# A nanobody against the helical face of Smar_0527

The surface that the nanobody covered on Smar_0527, a UPF0235 protein from Thermoprotei, was built mainly from a helix near the N-terminus and another near the C-terminus, bordered by loops and a short stretch of strand. It offered a small hydrophobic patch among polar and charged side chains. All structures and outcomes described here were computed, and none had experimental support.

Target sequence: MSENNEVINKILKILQESKDGVIIPIYVKPNSDRDALVLEGDELVFYTTEIPEKGRANAALIRFLSKKVGLPHSKIDIIYGARTRSKKILVRDIDTEKLAEKLTEIISSQ

Starting nanobody: DVQLQESGGGLVQAGGSLRLSCAASGSISSLLVLGWWRQAPGKEREFVARIFLGTVADLADSVKGRFTISIDSAENTLALQMNRLKPEDTAVYYCFAYKGRRYWGQGTQVTVSS

Predicted starting complex, target first:
């Protein structure tokens, strides 16, 4: 089993399906030296250069996902944890498996 | 395109067993996800079990310890062994595959009588 297969399998277990779209549970670490999405154990972690001031890390996360997944900002919402590091992001108009493939590509290319 | 055909459904008494099979067109070892979903009357389709590229199965909590999912590469089939069946397992069971997009079988009825 290739390393990408192990990564995509973990991501598929992390993602949560809902009627409204696919939910990404994600932990945010601000004050980092770059913006990066990383799989740490069984958790998705977003590192960002933004400081943990009101809304800046959230904006960086949404912008990063929009650019890398290829969906407009209107399809990506923070539905839980707007004021905390542990967040749930709703992504609309994408199959769970397609999102997992795109997240795996992001993680493997960094 | 992937074509999926289920078989093995039927009527069984509570506590009994059934084995579902799903034949696929093309090699099932090339598919990212293979699995089973089910839909009871008046309910939404729900996840039962899946295999990710030949790894250990991921099963719904309600079926863990009772159901086993497996691949037979020689027969190019996906199987669901269902043991200790309960009336709440009654549903149409759909074979599922993902290869760039989602593919569904036509479904097979499983009815568990009390």
């Amino acid at each position: 089993m290739s390393e990408n297969n192990e990564v995509i399998n973990k991501i598929l277990k992390i993602l949560q399906e809902s009627k409204d779209g696919v939910i990404i549970p994600i932990y945010v670490k601000p004050n980092s030296d770059r913006d990066a999405l990383v799989l740490e154990g069984d958790e998705l972690v977003f590192y960002t250069t933004e400081i943990p001031e009101k809304g800046r890390a959230n904006a960086a996360l949404i912008r990063f996902l929009s650019k890398k997944v290829g969906l407009p900002h209107s399809k990506i919402d923070i539905i839980y944890g707007a004021r905390t590091r542990s967040k749930k992001i709703l992504v609309r108009d994408i199959d769970t498996e397609k999102l997992a493939e795109k997240l795996t590509e992001i993680i493997s290319s960094q | 395109d992937v074509q999926l055909q289920e078989s093995g459904g039927g009527l069984v008494q509570a506590g009994g067993s059934l084995r579902l099979s799903c034949a696929a067109s093309g090699s099932i070892s090339s598919l990212l996800v293979l699995g089973w979903w089910r839909q009871a009357p008046g309910k939404e389709r729900e996840f039962v079990a899946r295999i990710f590229l030949g790894t250990v199965a991921d099963l719904a909590d309600s079926v863990k310890g009772r159901f086993t999912i497996s691949i037979d590469s020689a027969e190019n089939t996906l199987a669901l062994q269902m043991n200790r069946l309960k009336p709440e397992d009654t549903a149409v069971y759909y074979c599922f595959a993902y290869k760039g997009r989602r593919y569904w079988g036509q479904g097979t009825q499983v009815t568990v009588s009390s």

Residues are numbered sequentially along each chain, without an antibody numbering scheme. Each variant was made from the parent, the best design up to that point, and compared with it.

In the starting model, the binder's CDR1 placed Leu32 against target Ile8 and Glu101. CDR2 followed the N-terminal helix, with Phe52 on target Asn9, Leu12 and Lys13, Leu53 on Asn5, Thr55 on Met1 and Asp58 on Lys13. CDR3 presented Phe96, Tyr98 and Arg102 to the acidic region around target Glu97.

## The CDR loops across the helices

The first variant combined Leu32Pro in CDR1 with Phe96Asn in CDR3, and it ranked lower than the parent. No reliable binding pose emerged, so there were no new contacts to inspect. Proline restricts the backbone and lacks leucine's reach toward target Ile8, while asparagine offers less surface than phenylalanine to target Glu97. Either change could have been responsible.

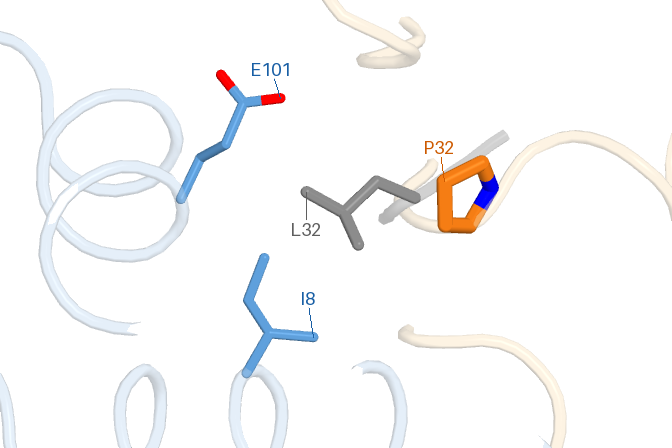
Leu32Pro near target Ile8 and Glu101, with the old side chain in gray, the new one in orange and target residues in blue. Each close-up shows one of several predicted models, with close polar atoms joined by dashes; the text goes by what most predictions agree on, which may be fewer bonds.

Arg50Tyr with Leu53Gly, both in CDR2, was predicted to be deleterious. In the parent, Arg50 had only grazed target Leu12, and Leu53 had rested on Asn5. The variant could not be placed with confidence. It had lost a positive charge facing a partly acidic surface and an entire side chain beside the helix, but these effects could not be separated.

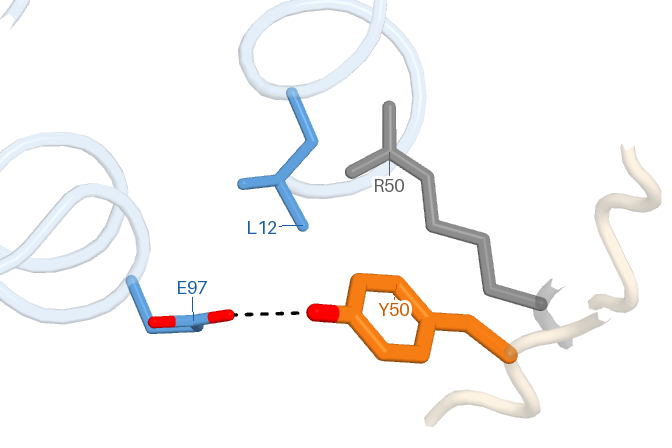
Arg50Tyr with target Leu12 and Glu97.

Gly54Leu in CDR2, joined by Tyr98Phe and Gly100Arg in CDR3, also ranked lower, and its pose was uncertain. Tyr98 had packed against target Glu97 and Glu101 and hydrogen-bonded to the latter, which phenylalanine cannot do without a hydroxyl. Gly54 had made no lasting contact. Gly100 had lain just within reach of target Lys98, where an arginine might have been repelled.

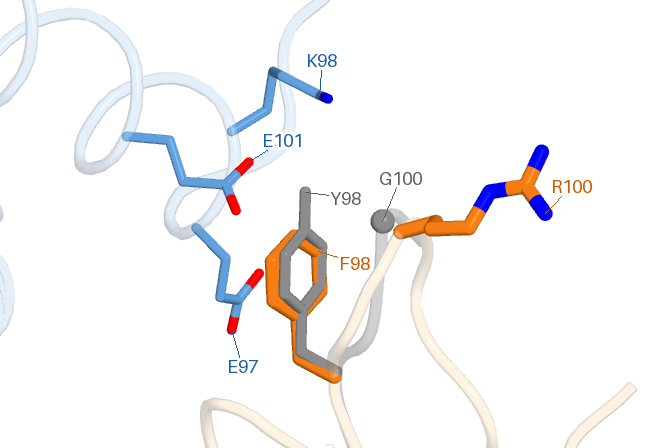
Tyr98Phe and Gly100Arg laid onto the parent's pose, with target Glu97, Lys98 and Glu101.

## The acidic patch facing CDR3

The single substitution Arg102Lys was predicted to be deleterious. The binder's arginine had formed salt bridges with target Glu17 and Glu97 while lying against Asp95, and with lysine no dependable pose was found. Positive charge alone was apparently insufficient. Arginine's broad guanidinium group can engage neighboring carboxylates in a way that lysine's compact amine cannot easily match.

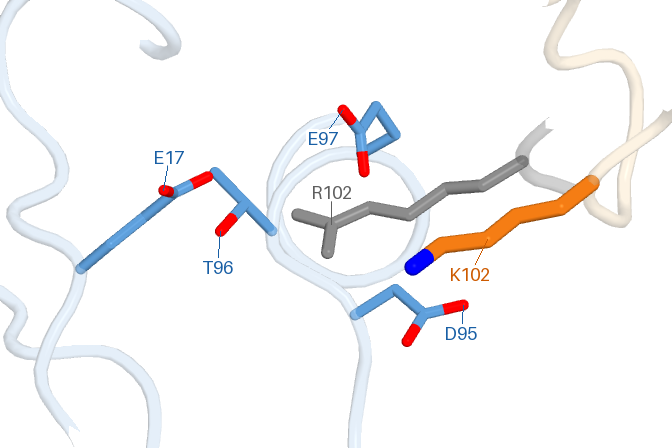
Arg102Lys among target Glu17, Asp95, Thr96 and Glu97.

Arg102Asn likewise ranked below the parent and left the binding mode unresolved. Asparagine can donate hydrogen bonds, but it is short and uncharged. Together with the lysine result, this suggested that the patch called for arginine's reach and shape as well as its charge. The starting design remained the parent.

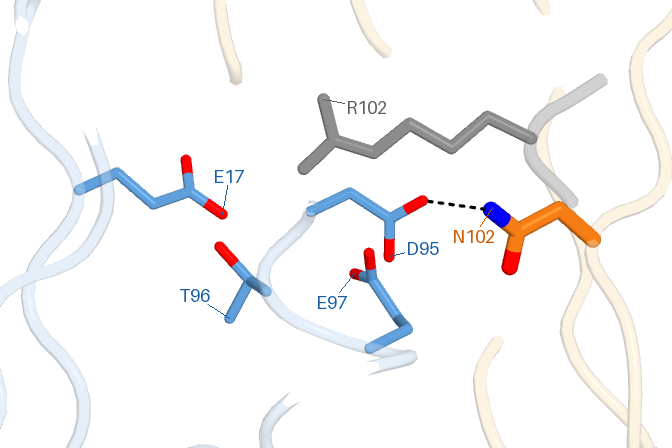
Arg102Asn with target Glu17, Asp95, Thr96 and Glu97.

## Contacts around Leu12 and Glu97

Val33Ala in CDR1 with Asp58Gln in CDR2 was predicted to be beneficial. Val33 had only brushed target Leu12 and Glu97, whereas the smaller Ala33 packed against Glu97. Asp58 had rested on target Lys13, and the longer Gln58 instead hydrogen-bonded to the backbone of Leu12.

Elsewhere, the binder's framework Phe47 met target Glu17, Val56 met Lys13, and the Gly100 backbone hydrogen-bonded to Lys98, while Phe96 eased away from Glu97. These scattered changes suggested that the nanobody had settled a little differently, though neither substitution could be credited alone. This variant became the parent.

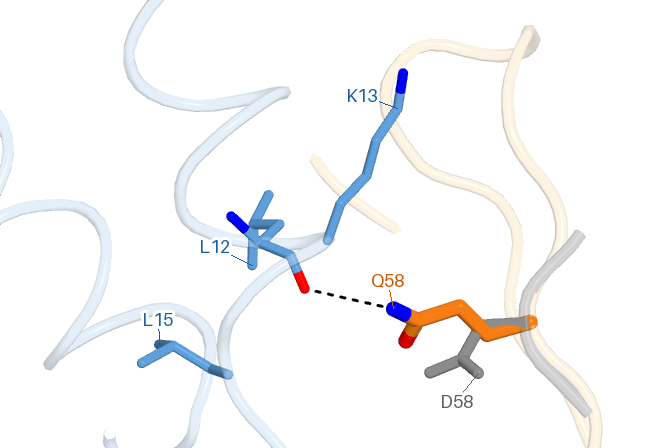
Asp58Gln with target Leu12, Lys13 and Leu15, the earlier binder laid onto the new pose.

Tyr98Arg ranked far lower than this new parent, with no trustworthy pose. Arginine might have seemed a natural partner for target Glu97 and Glu101, but the binder's tyrosine had supplied both a flat packing surface and a hydrogen bond. The result suggested that charge could not replace that combination, perhaps also because target Lys98 lay nearby.

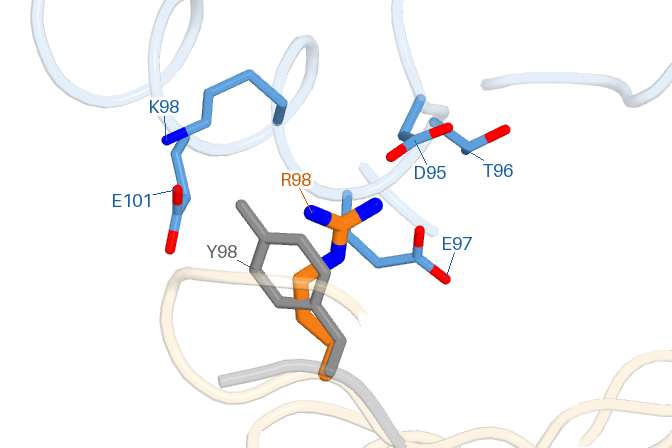
Tyr98Arg laid onto the parent's pose, with target Asp95, Glu97, Lys98 and Glu101.

Leu53Asn in CDR2 ranked higher. Leucine had packed against target Asn5, while the new asparagine hydrogen-bonded to Asn9, one helical turn along. An amide probably suited this polar stretch better than a hydrocarbon did. Here the gain could be assigned to a single substitution, and Asn53 was carried forward.

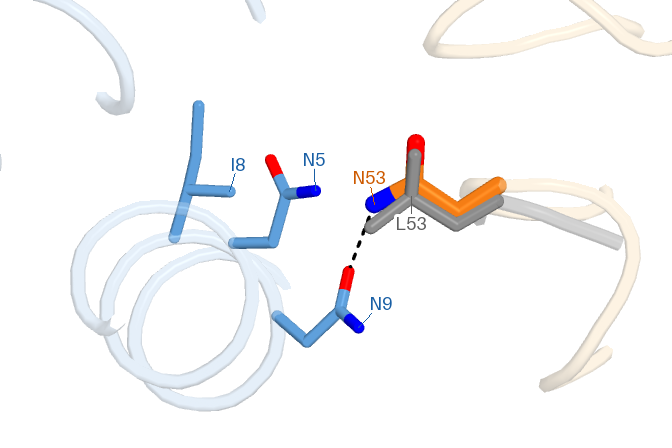
Leu53Asn beside target Asn5, Ile8 and Asn9.

Ala33His with Gly100Phe was predicted to be strongly deleterious, and the complex could no longer be modelled reliably. Both substitutions put rings where very small residues had approached the target closely, Ala33 against Glu97 and Gly100 through its backbone bond to Lys98. Crowding at either site was a plausible cause.

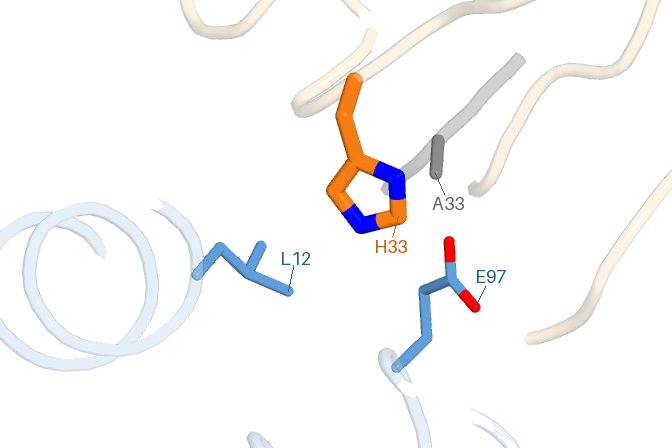
Ala33His near target Leu12 and Glu97.

The variant carrying Leu32Ile, Phe96His and Arg102Glu ranked far lower and gave no convincing pose. In the parent, Leu32 lay on target Ile8 and Glu101, Phe96 made only glancing contact with Glu97, and Arg102 formed salt bridges with Glu17, Asp95 and Glu97. Placing a negative charge among those acids was the likeliest problem, given the earlier results at position 102, although the other substitutions may have contributed.

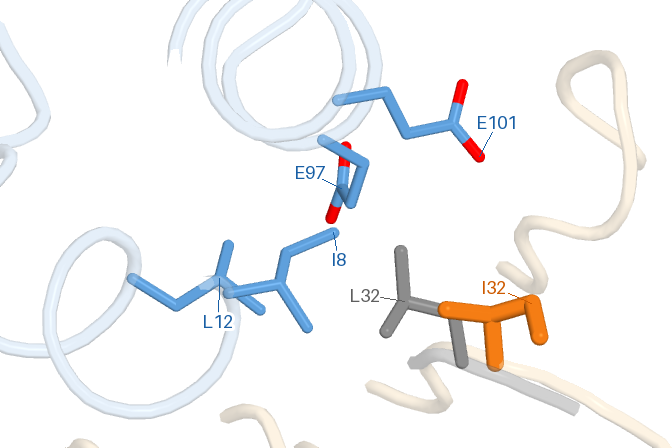
Leu32Ile laid onto the parent's pose, with target Ile8, Leu12, Glu97 and Glu101.

## CDR1, CDR2 and the N-terminal helix

Leu32Thr, Ala33Gly and Phe52Tyr were together predicted to be neutral. The shortened CDR1 residues gave up packing: Thr32 left target Ile8 and scarcely reached Glu101, and Gly33 lost Glu97. Meanwhile Tyr52 extended from its predecessor's contact on Leu12 to Ile8, Glu97 and Glu101, hydrogen-bonding to Glu101.

The binder's Thr55 and Ala57 gained contacts with target Asn9 and Leu12 respectively, but the hydrogen bonds from Asn53 and Gly100 disappeared. Gains and losses seemed to cancel, and the parent was kept.

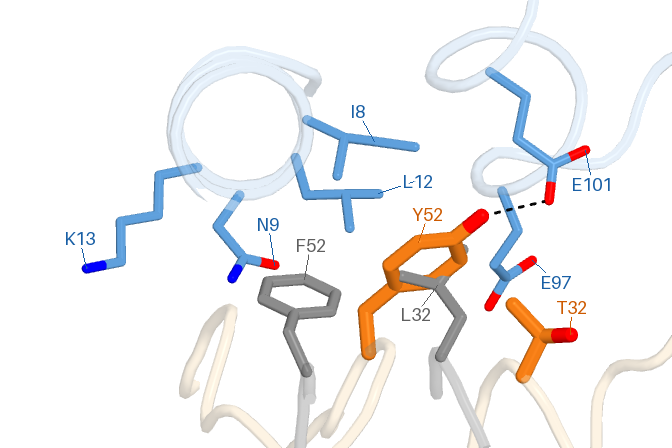
Phe52Tyr and Leu32Thr with target Ile8, Leu12, Glu97 and Glu101.

Leu32Pro, Arg50Lys and Arg102Gln in combination ranked far below the parent, with no well-defined pose. By this stage the binder's Arg50 packed against target Glu17 and formed a salt bridge with it. The variant therefore replaced both arginines facing the acidic patch, along with the leucine on Ile8, and the loss could not be divided among them.

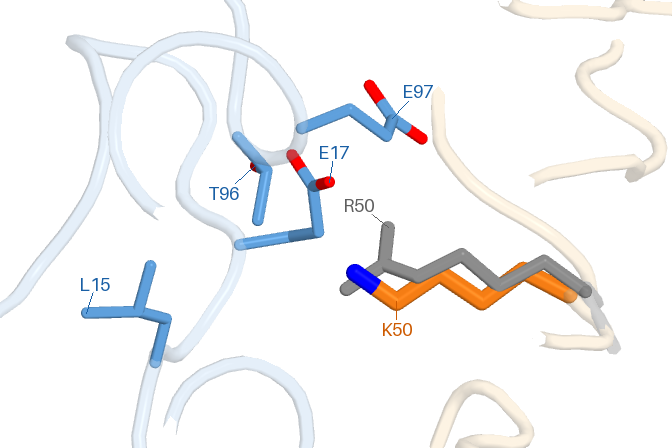
Arg50Lys laid onto the parent's pose, with target Leu15, Glu17, Thr96 and Glu97.

Phe52Lys alone was predicted to be strongly deleterious. The binder's phenylalanine had covered target Leu12, and the lysine variant found no credible pose. A charged group was probably a poor partner for that hydrophobic spot, especially with target Lys13 next door.

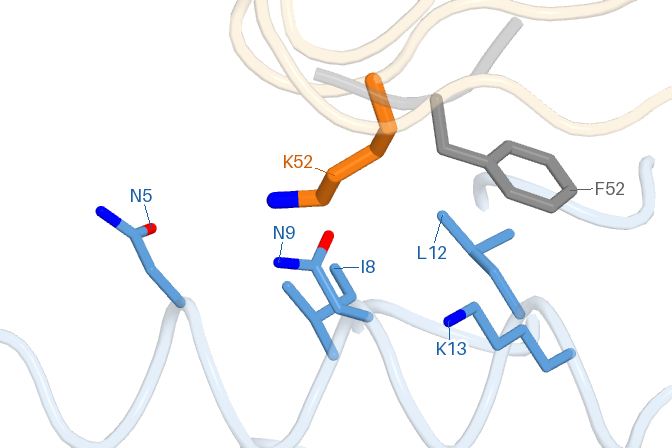
Phe52Lys along the target helix, with Ile8, Asn9, Leu12 and Lys13.

Leu31Phe with Phe52Leu ranked lower. Position 31 in CDR1 had no persistent target contact before or after, and Leu52 packed against target Leu12 as the phenylalanine had. The contacts did not explain the decline.

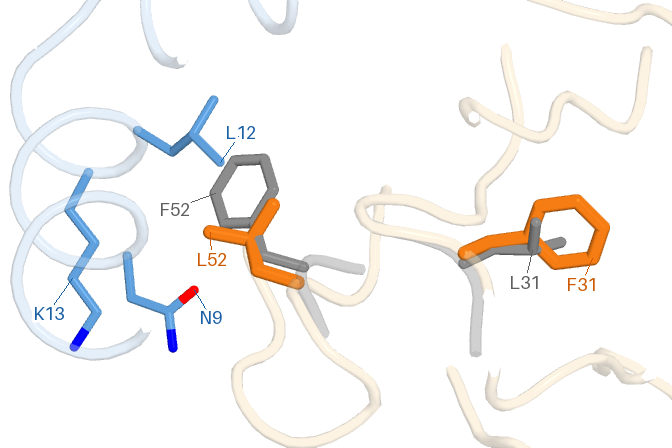
Phe52Leu and Leu31Phe, with target Asn9, Leu12 and Lys13.

Phe52Leu with Gly54Asp and Val56Ser, all in CDR2, ranked far higher than the parent. Leu52 now lay against target Asn9 and Lys13 as well as Leu12. Where Gly54 had made no stable contact, Asp54 packed on Asn9 and formed a salt bridge with Lys13. Ser56 only skimmed the lysine that Val56 had packed against, and the binder's Leu32 lost contact with target Glu101.

The salt bridge was an attractive explanation, since Phe52Leu had also appeared in a lower-ranking variant, but Gly54Asp was never tested alone. All three substitutions passed into the new parent.

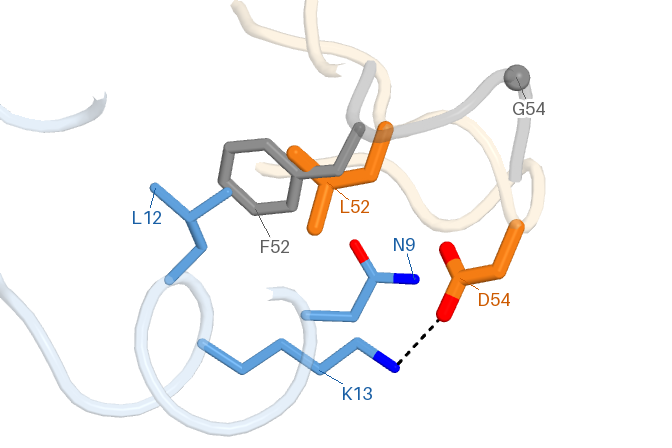
Phe52Leu and Gly54Asp against target Asn9, Leu12 and Lys13.

Leu34Met in CDR1 was predicted to be neutral. Neither side chain made sustained contact with the target, consistent with a conservative exchange away from the interface. The neighboring Ala33 lost its packing on target Glu97 without an evident penalty. The substitution was not retained.

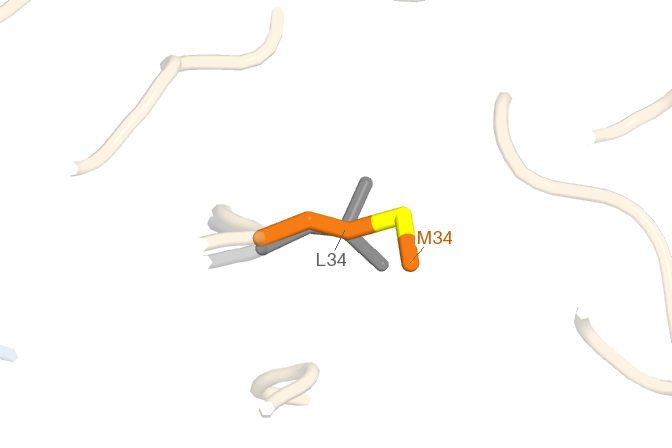
Leu34Met, with no target residue close enough to be drawn.

## The surface as a whole

The best design carried Val33Ala, Phe52Leu, Leu53Asn, Gly54Asp, Val56Ser and Asp58Gln. It ranked far higher than the starting nanobody, and its interface was predicted with confidence.

Final nanobody: DVQLQESGGGLVQAGGSLRLSCAASGSISSLLALGWWRQAPGKEREFVARILNDTSAQLADSVKGRFTISIDSAENTLALQMNRLKPEDTAVYYCFAYKGRRYWGQGTQVTVSS

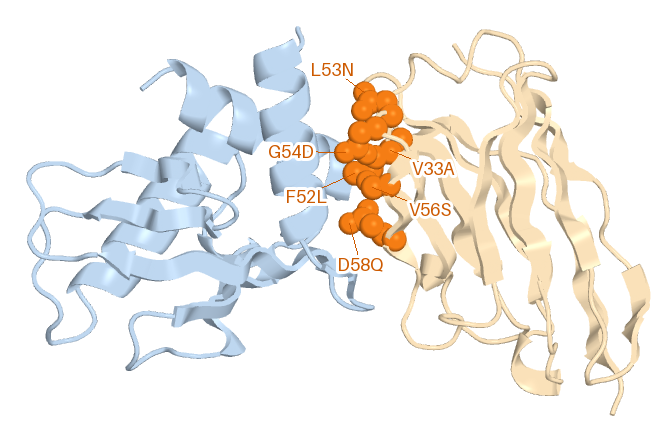
The final complex, with the target in pale blue, the binder in pale orange and side chains that differ from the start as orange spheres.

At the acidic patch, the predictions favored arginine at binder position 102, bridging target Glu17, Asp95 and Glu97. Arg50 added salt bridges to Glu17 and Glu97, while framework Trp37 and Phe47 packed on Glu17. On the C-terminal helix, they favored Tyr98 for its packing and its hydrogen bond to Glu101, with Phe96 against Glu97 and small residues at binder positions 33 and 100.

On the N-terminal helix, the favored arrangement was a hydrophobic center with a polar rim. The binder's Leu32 and Leu52 covered target Ile8 and Leu12. Around them, Asn53 hydrogen-bonded to target Asn5 and Asn9, Asp54 paired with Lys13, and Gln58 bonded to the Leu12 backbone.

The predictions argued most clearly against replacing the binder's Arg102, even with lysine, and against lysine at position 52 or arginine at 98. On the weaker evidence of combined substitutions, they also disfavored proline at 32 and bulky side chains at 33 and 100.